A nanobody against a rhodanese domain-containing protein

The target is a bacterial rhodanese domain-containing protein: MKNSIRALLSIAIAAVAVSACNQQSLVSPHPAITNISVADAYKLYNENLTNMSFIVLDVRKPDEFSGGHITGAVNLNYQDPLFQQNAAALDKSKVYLVYCKAGTRSAKASEAMANMGFKKIYNMTGGFDSWSASGYPSEK

The starting nanobody, numbered sequentially rather than by an antibody scheme, is: QVQLVETGGGLVQPGGSLRLSCTASGFTFSGYIMTWYRQAPGKQRELVAVIYGYNGSTNYTDSVRGRFTISRDNTKNMVYLQMNSLKPEDTAVYYCNVIGNSSWGQGTQVTVSS

Predicted starting complex, target first:
């Protein structure tokens, strides 16, 4: 049920010592990040079609992006060694819907962006694979 | 291969205006985040403005906010920087680029001097 009573945590988190890494692995995702399903992302997308402060960010490689992407998305390749420098040029106060092919790169990109001070990030789980399989708007 | 071409620089008095243009061959801007940078003599290249996509939102470094406007025309594959109320500290070579691209064009010189 709830183990949070260990809230005992001060202690020693015994554990702590045990390992700060272990503690971190039990912590919820960064508060700036909300993981959402493709269906909920589509709802959010439609609510923000004219919102200039809402950005759909495709973190796949350029060749994946040019092969098809969410209508209106912009590309910022997470696997570029300069990803952090590139993301630092973005307005951190805007809302980002972040996706990749299937969710793994976008989860990592979302964590990197949150750690850089981005205020609100929606990580779309299921990625473009699920978006396109659902027949949602795509372009090349 | 991507070749970026910046034009529109020149000599202008303080308070004046210039409009810079950016185009590229072999590359279509519309799905990419485009930027303007500048480099003053003896300084490192610094970010000036960002535009996020087609009709996209923008971001600016504080020293130019309210004076410079980045825009794009995806049908012409062009990005622009309208520079108003120019100051001597805006003197620099101006470069456009796709965010994340390590190849740079020749840039265009802007000189603000009385």
């Amino acid at each position: 049920m709830k183990n949070s009573i260990r809230a005992l945590l001060s202690i020693a988190i015994a554990a702590v010592a045990v390992s700060a890494c272990n503690q971190q692995s039990l912590v919820s995702p960064h508060p700036a990040i909300t993981n959402i399903s493709v269906a909920d992302a589509y709802k959010l997308y439609n609510e923000n079609l004219t919102n200039m402060s809402f950005i759909v960010l495709d973190v796949r490689k350029p060749d994946e992006f040019s092969g098809g992407h969410i209508t209106g998305a912009v590309n910022l390749n997470y696997q570029d060694p300069l990803f952090q420098q590139n993301a630092a040029a973005l307005d951190k106060s805007k809302v980002y819907l972040v996706y990749c092919k299937a969710g793994t790169r976008s989860a990592k990109a979302s964590e990197a962006m949150a750690n850089m001070g981005f205020k609100k990030i929606y990580n779309m789980t299921g990625g473009f694979d699920s978006w396109s399989a659902s027949g949602y708007p795509s372009e090349k | 291969q991507v070749q970026l071409v910046e034009t529109g620089g020149g000599l202008v008095q303080p308070g004046g205006s210039l409009r810079l243009s950016c185009t590229a061959s072999g590359f279509t801007f519309s799905g990419y985040i485009m930027t303007w940078y500048r480099q003053a003599p003896g300084k490192q290249r610094e970010l000036v403005a960002v535009i996020y996509g087609y009709n996209g939102s923008t971001n600016y470094t504080d020293s130019v906010r309210g004076r410079f406007t980045i825009s794009r025309d995806n049908t012409k594959n062009m990005v622009y920087l309208q520079m108003n109320s120019l100051k001597p500290e805006d003197t620099a070579v101006y470069y456009c680029n796709v965010i994340g691209n390590s190849s740079w064009g020749q840039g265009t010189q802007v000189t603000v001097s009385s």

Every structure and binding outcome here comes from a computer model, and none has been measured.

With the starting nanobody as the reference, is its Y52->N replacement affinity-enhancing, affinity-reducing or neutral? Prediction: strongly affinity-reducing. In the reference, this CDR2 tyrosine lies against the target's I55, L90, K94 and Y96, and hydrogen bonds to Y96 and the backbone of D91. The variant cannot be placed reliably on the target. Asparagine is probably too short to fill the site or reach those partners, and Y52 stays.

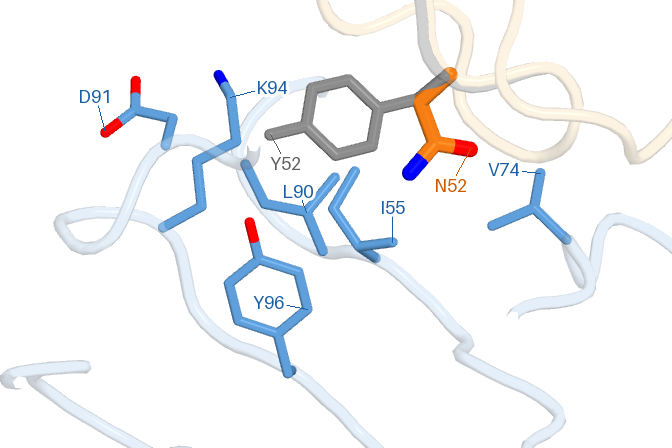
Y52->N laid onto the reference pose near target I55, L90, D91, K94 and Y96, with the old side chain gray, the new one orange and target residues blue. In every panel, a dashed line is a polar contact in that particular model; the text follows the consensus of the predictions, so the two can differ.

Does the nanobody gain or lose affinity with N101->D in CDR3? Prediction: it loses a great deal. N101 has no lasting contact with the target, yet the variant finds no dependable binding position. The replacement adds a negative charge, but the contacts do not explain the loss. N101 stays.

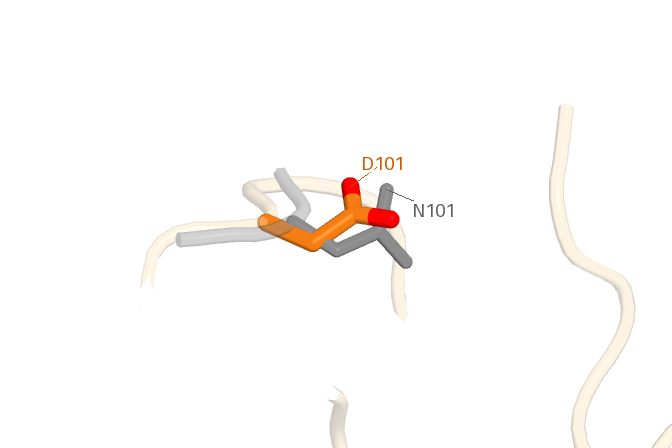
N101->D laid onto the reference pose, with no target residue close enough to draw.

How does S57->T in CDR2 change affinity? Prediction: it probably lowers it sharply. S57 rests against target M52 and hydrogen bonds to its backbone and to K94. With threonine, the model settles on no clear complex. Since the hydroxyl survives, the added methyl branch may be too bulky here. The reference is unchanged.

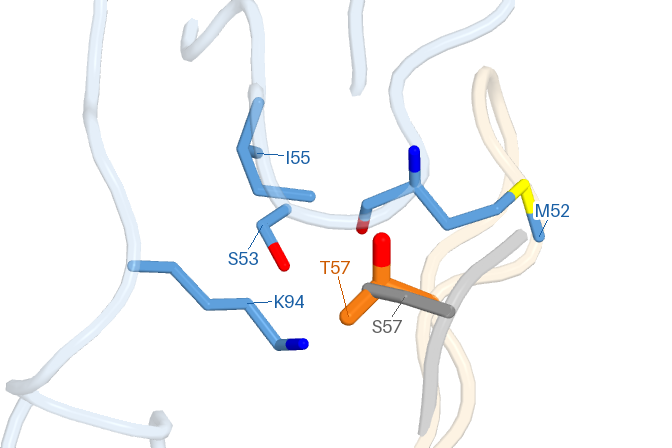
S57->T laid onto the reference pose near target M52, S53, I55 and K94.

Is N59->H in CDR2 enhancing, reducing or neutral? Prediction: affinity-enhancing. Both side chains lie against target D91. Histidine's ring may offer a broader polar surface to that acidic residue, though no new contact appears to explain the gain. The H59 variant becomes the reference.

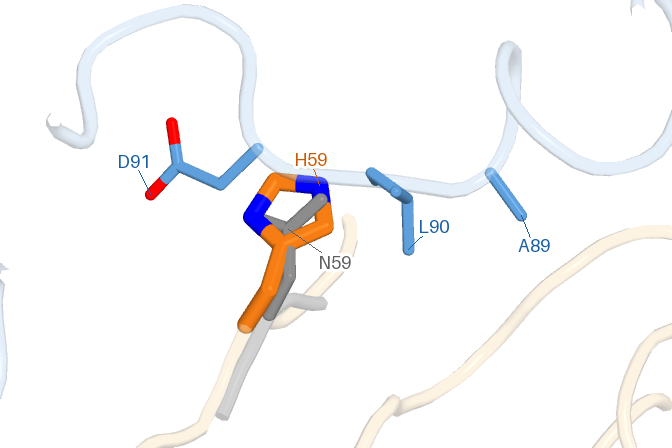
N59->H beside target A89, L90 and D91.

Is affinity gained or lost with I99->L in CDR3? Prediction: it is gained. Isoleucine meets the target's L76 and N86, while leucine keeps both and also reaches A89 and L90. The two are the same size, so leucine's branch, farther from the backbone, seems to fit this largely nonpolar patch better. L99 joins H59 in the reference.

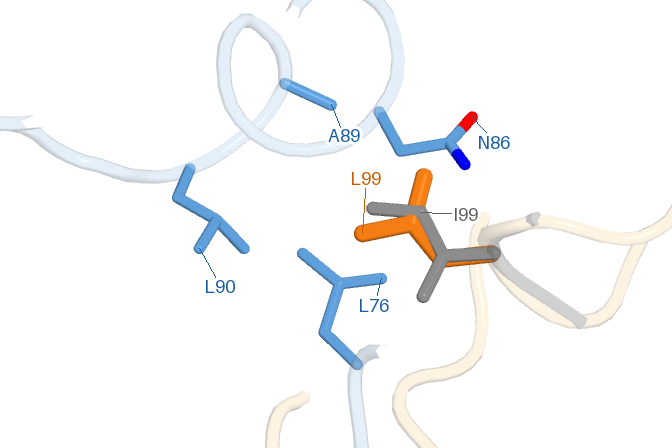
I99->L beside target L76, N86, A89 and L90.

What does Y52->F do to affinity? Prediction: it probably lowers it greatly. Phenylalanine keeps the ring and gives up only the hydroxyl, yet the variant has no trustworthy placement. This suggests that the tyrosine's hydrogen bonds to target Y96 and the D91 backbone matter, and that a ring alone is insufficient. Y52 stays.

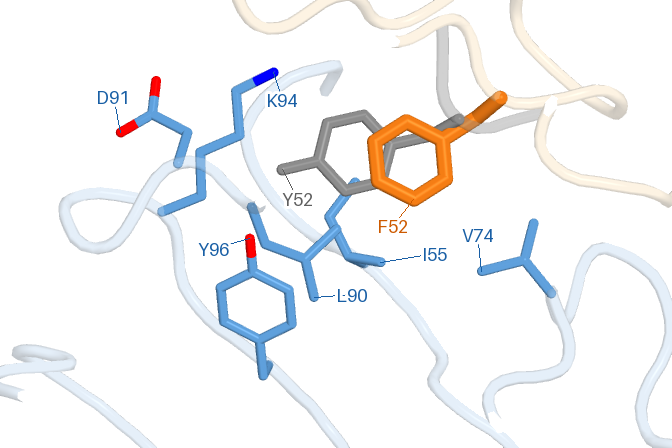
Y52->F beside target I55, V74, L90, D91, K94 and Y96.

Taken together, are Y52->F, Y54->R, T58->I and L99->A enhancing, reducing or neutral? Prediction: strongly affinity-reducing. In the reference, Y54 lies against target G72, the T58 backbone hydrogen bonds to target K94, and L99 covers the patch around target L76. No reliable complex emerges for the variant. Y52->F is damaging enough alone, so we learn little about its companions, and none is kept.

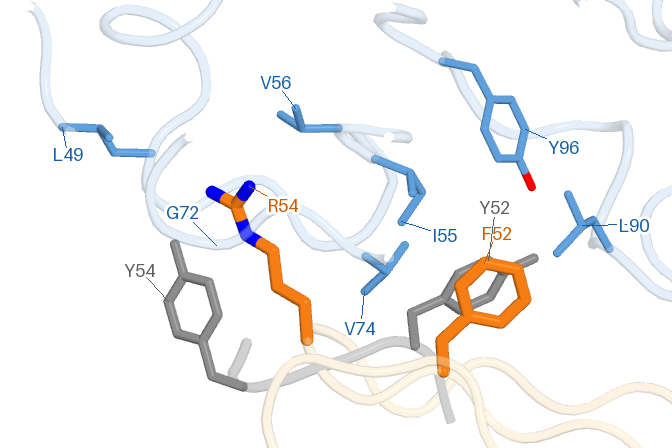
Y52->F and Y54->R near target L49, I55, G72, V74, L90 and Y96.

Does the CDR2 combination Y54->R, N55->F and H59->N gain or lose affinity? Prediction: it loses affinity. R54 gives up the tyrosine's contact with target G72, and F55, like the asparagine before it, only grazes target M52. N59 stays against target D91 and adds a hydrogen bond to the A89 backbone. Nearby, the nanobody's V50 gains contact with target A89, but Y52 no longer rests against target Y96. The losses may outweigh the gains, though no single replacement can be blamed. The reference stands.

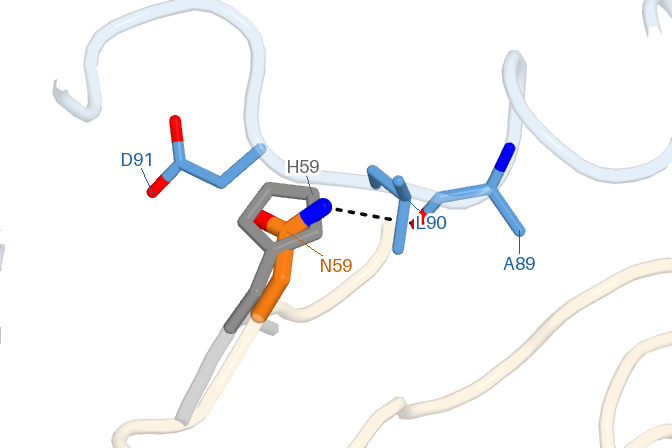
H59->N beside target A89, L90 and D91.

How does Y52->T change affinity? Prediction: it probably lowers it sharply. The model again cannot seat the nanobody with any certainty. Threonine has a hydroxyl, but presumably holds it too near the backbone to reach target D91 and Y96, and it has no ring to cover I55 and L90. Y52 stays.

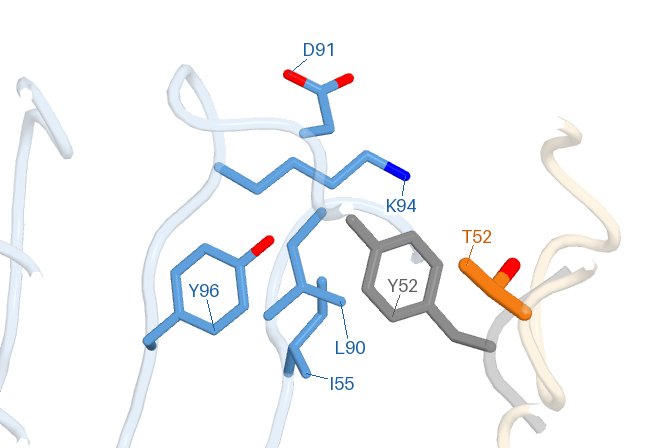
Y52->T beside target I55, L90, D91, K94 and Y96.

Is the set Y32->E, V50->I and V98->R enhancing, reducing or neutral? Prediction: strongly affinity-reducing. In CDR1, Y32 lies against target N75, whereas glutamate holds no contact. I50 only brushes target A89 and L90, and CDR3 position 98 has no stable partner before or after. The nanobody's S57 gains contact with target M52 and a hydrogen bond to K94, but L99 loses target A89. The missing ring or the new charges could be responsible, and the set is dropped.

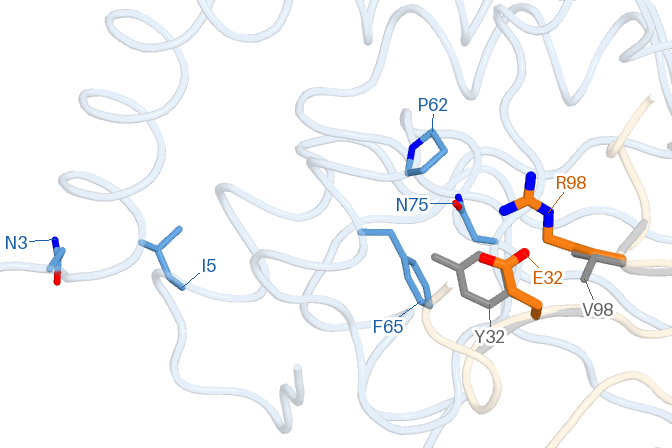
Y32->E and V98->R near target P62, F65 and N75.

Do S30->K, Y54->R and S57->A together gain or lose affinity? Prediction: they gain affinity. In CDR1, S30 has no regular partner, while lysine comes just within reach of the target's oppositely charged E139. R54 trades the tyrosine's contact with target G72 for a light touch on T71 and G72. A57 gives up serine's hydrogen bond to the target M52 backbone but nestles against that residue. Recalling threonine, we can infer that small size matters more here than a hydroxyl. The credit belongs to the group, and all three enter the reference.

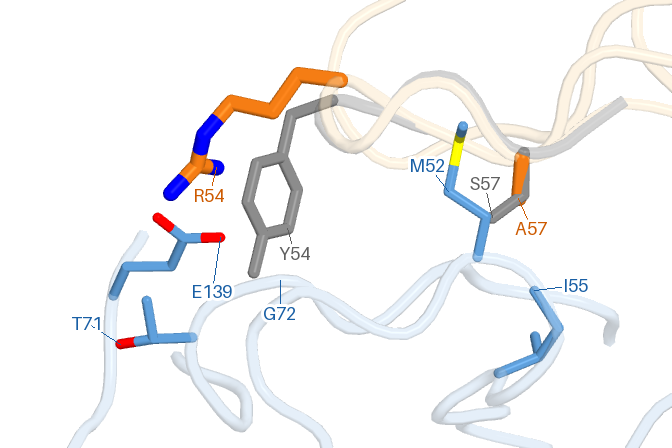
Y54->R and S57->A near target M52, I55, T71, G72 and E139.

What happens to affinity with G31->R, I33->G, Y52->N and A57->G? Prediction: it probably falls a long way. In the reference, G31 forms a backbone-to-backbone hydrogen bond with target N75, I33 covers target V74 and L90, and A57 meets target M52. The variant yields no credible arrangement. The new glycines remove nonpolar surface, but Y52->N already does comparable harm alone, so their effect is unknown. Nothing is carried forward.

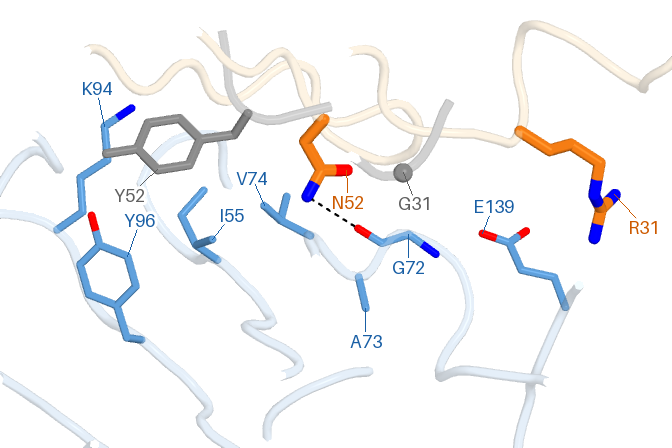
Y52->N and G31->R near target I55, G72, V74, K94, Y96 and E139.

Are F29->I, N55->F, H59->N and L99->F jointly enhancing, reducing or neutral? Prediction: affinity-enhancing. CDR1 position 29 stays out of contact. F55 spreads over the target's T50, N51 and M52, a loop that asparagine only skims. N59 leaves target D91 to lie against L90 and hydrogen bond to the A89 and L90 backbones. F99 keeps target L76, N86 and A89 but gives up L90.

Elsewhere, the nanobody's Y32, I33 and Y52 gain the target's F65, L76 and V74, respectively. Y52 and the T58 backbone release target K94, and A57 leaves target M52. The interface seems to settle onto more nonpolar surface. N55->F and H59->N also belong to an earlier losing set, so their value may depend on their neighbors. All four enter the reference.

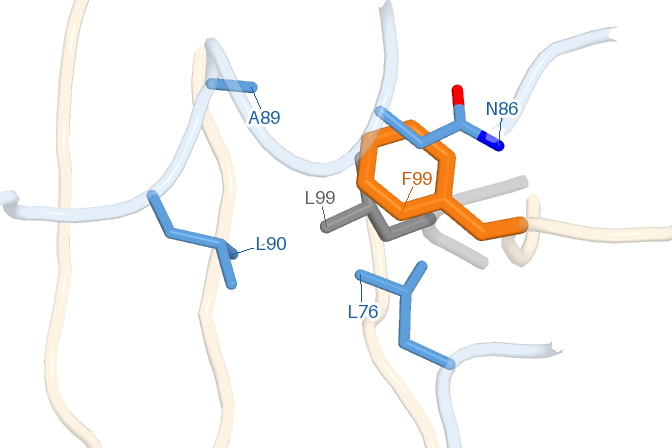
L99->F beside target L76, N86, A89 and L90.

Does this reference gain or lose affinity with Y52->V? Prediction: it loses a great deal. Valine still meets target I55 and V74, but loses L90 and the hydrogen bonds to D91 and Y96. The nanobody's N59 picks up target D91, while A57 loses target K94 and F99 loses target A89. A small nonpolar side chain apparently does only part of the tyrosine's job, and Y52 stays.

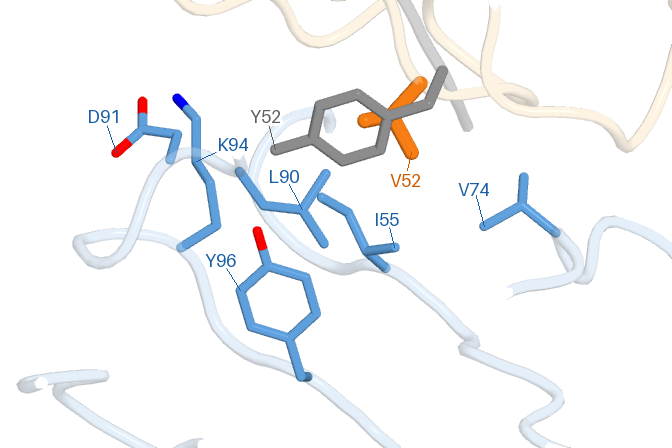
Y52->V beside target I55, V74, L90, D91, K94 and Y96.

How does K30->H change affinity? Prediction: it probably leaves it about the same. In the current reference, K30 forms a salt bridge with target E139, which the shorter, mostly uncharged histidine only grazes. The bridge therefore seems to contribute little, perhaps because water competes for both charges. K30 is retained.

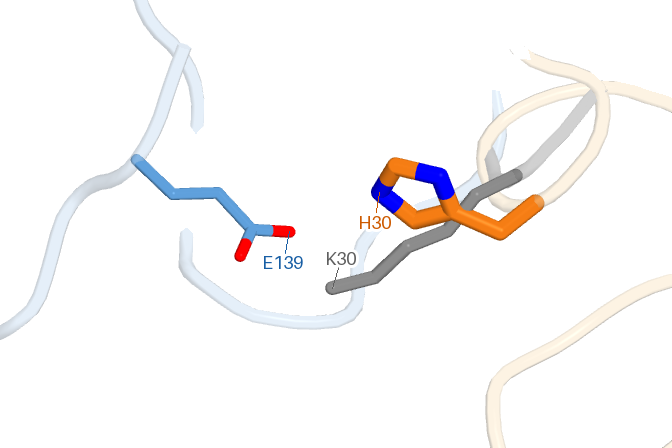
K30->H beside target E139.

Is the combination Y52->E, R54->Y and F99->L enhancing, reducing or neutral? Prediction: strongly affinity-reducing. E52 keeps the hydrogen bonds to target D91 and Y96 and the contact with L90, but loses I55 and V74. Position 54 remains only loosely engaged, and L99 meets the same target residues as F99. The nanobody's N59 gains target D91, but Y32 loses target F65 and N75, and F55 loses target T50. Hydrogen bonds without the ring may be insufficient at position 52, although this trial does not isolate that replacement. The reference stands.

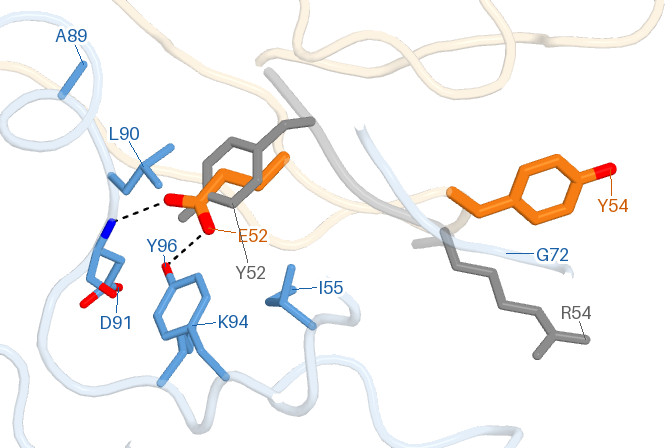
Y52->E and R54->Y near target I55, G72, L90, D91, K94 and Y96.

Is affinity gained or lost with F99->S? Prediction: it is lost. Phenylalanine covers target L76, N86 and A89, while serine only skims the first two, and the nanobody's Y52 also loses target V74. A small polar side chain probably leaves this patch underfilled. F99 stays.

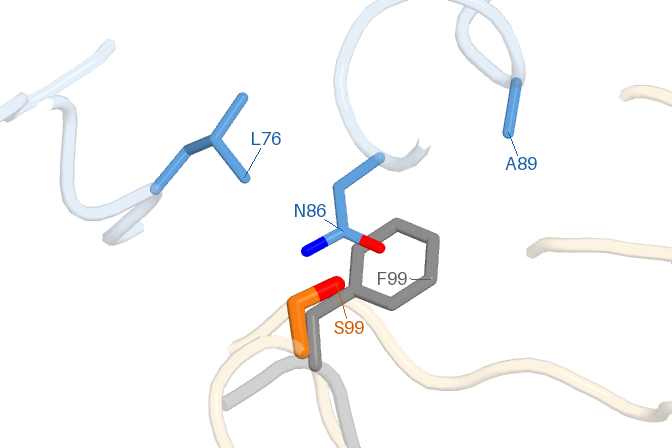
F99->S beside target L76, N86 and A89.

What do K30->R, F55->N, A57->S and F99->I do to affinity? Prediction: they probably lower it greatly. R30 loses target E139, N55 keeps just a slight touch on target M52, and I99 retains only target N86. S57 trades contact with target K94 for a hydrogen bond to the M52 backbone. The nanobody's R54 now forms a salt bridge with target E139, and Y52 and T58 regain target K94. However, I33 loses target L76, Y52 loses target V74, and N59 loses its bond to target A89. The new polar contacts seem not to repay the lost nonpolar ones, and the set is dropped.

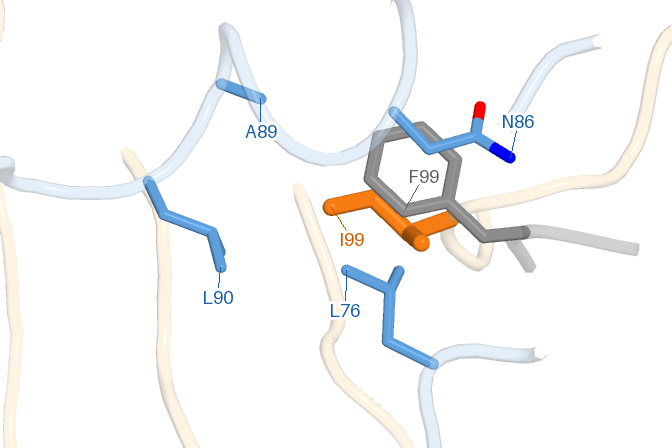
F99->I beside target L76, N86, A89 and L90.

The best design overall carries F29->I, S30->K, Y54->R, N55->F, S57->A and I99->F, with position 59 back at asparagine. It has a confidently modelled interface and is predicted to bind far better than the start: QVQLVETGGGLVQPGGSLRLSCTASGFTIKGYIMTWYRQAPGKQRELVAVIYGRFGATNYTDSVRGRFTISRDNTKNMVYLQMNSLKPEDTAVYYCNVFGNSSWGQGTQVTVSS

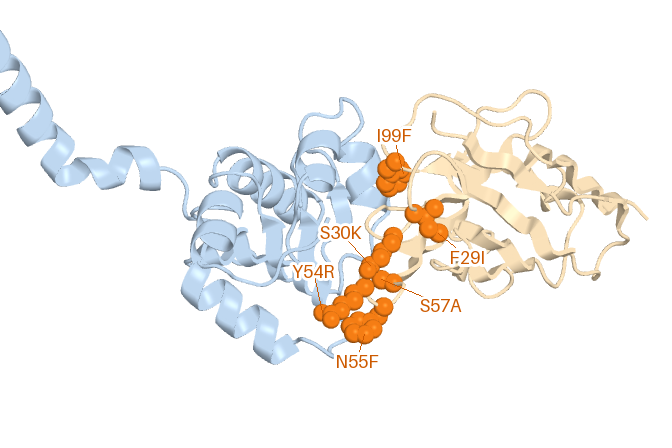
The final complex, with the target pale blue, the nanobody pale orange and side chains that differ from the start as orange spheres.

So what does this target want from a binder? Above all, the predictions favor tyrosine at nanobody position 52, with a ring to cover target I55, V74 and L90 and a hydroxyl to reach Y96 and the D91 backbone. At position 99 they favor a large nonpolar side chain, leucine or phenylalanine, over target L76, N86 and A89. Position 57 appears to need a small, unbranched residue.

The favored design also sets F55 against the target's T50 to M52 loop, and N59 against the target's A89 and L90 backbones, though neither is shown to help alone. Its CDR1 lays G31, Y32 and I33 along target V74 to L76, while the framework's L47 and CDR2's V50 meet target A89. The salt bridge from position 30 looks optional.

The predictions argue against every tested replacement of Y52, and against threonine at 57, serine at 99 and aspartate at 101. Less certainly, they also disfavor introducing charges at 32 and 98 together.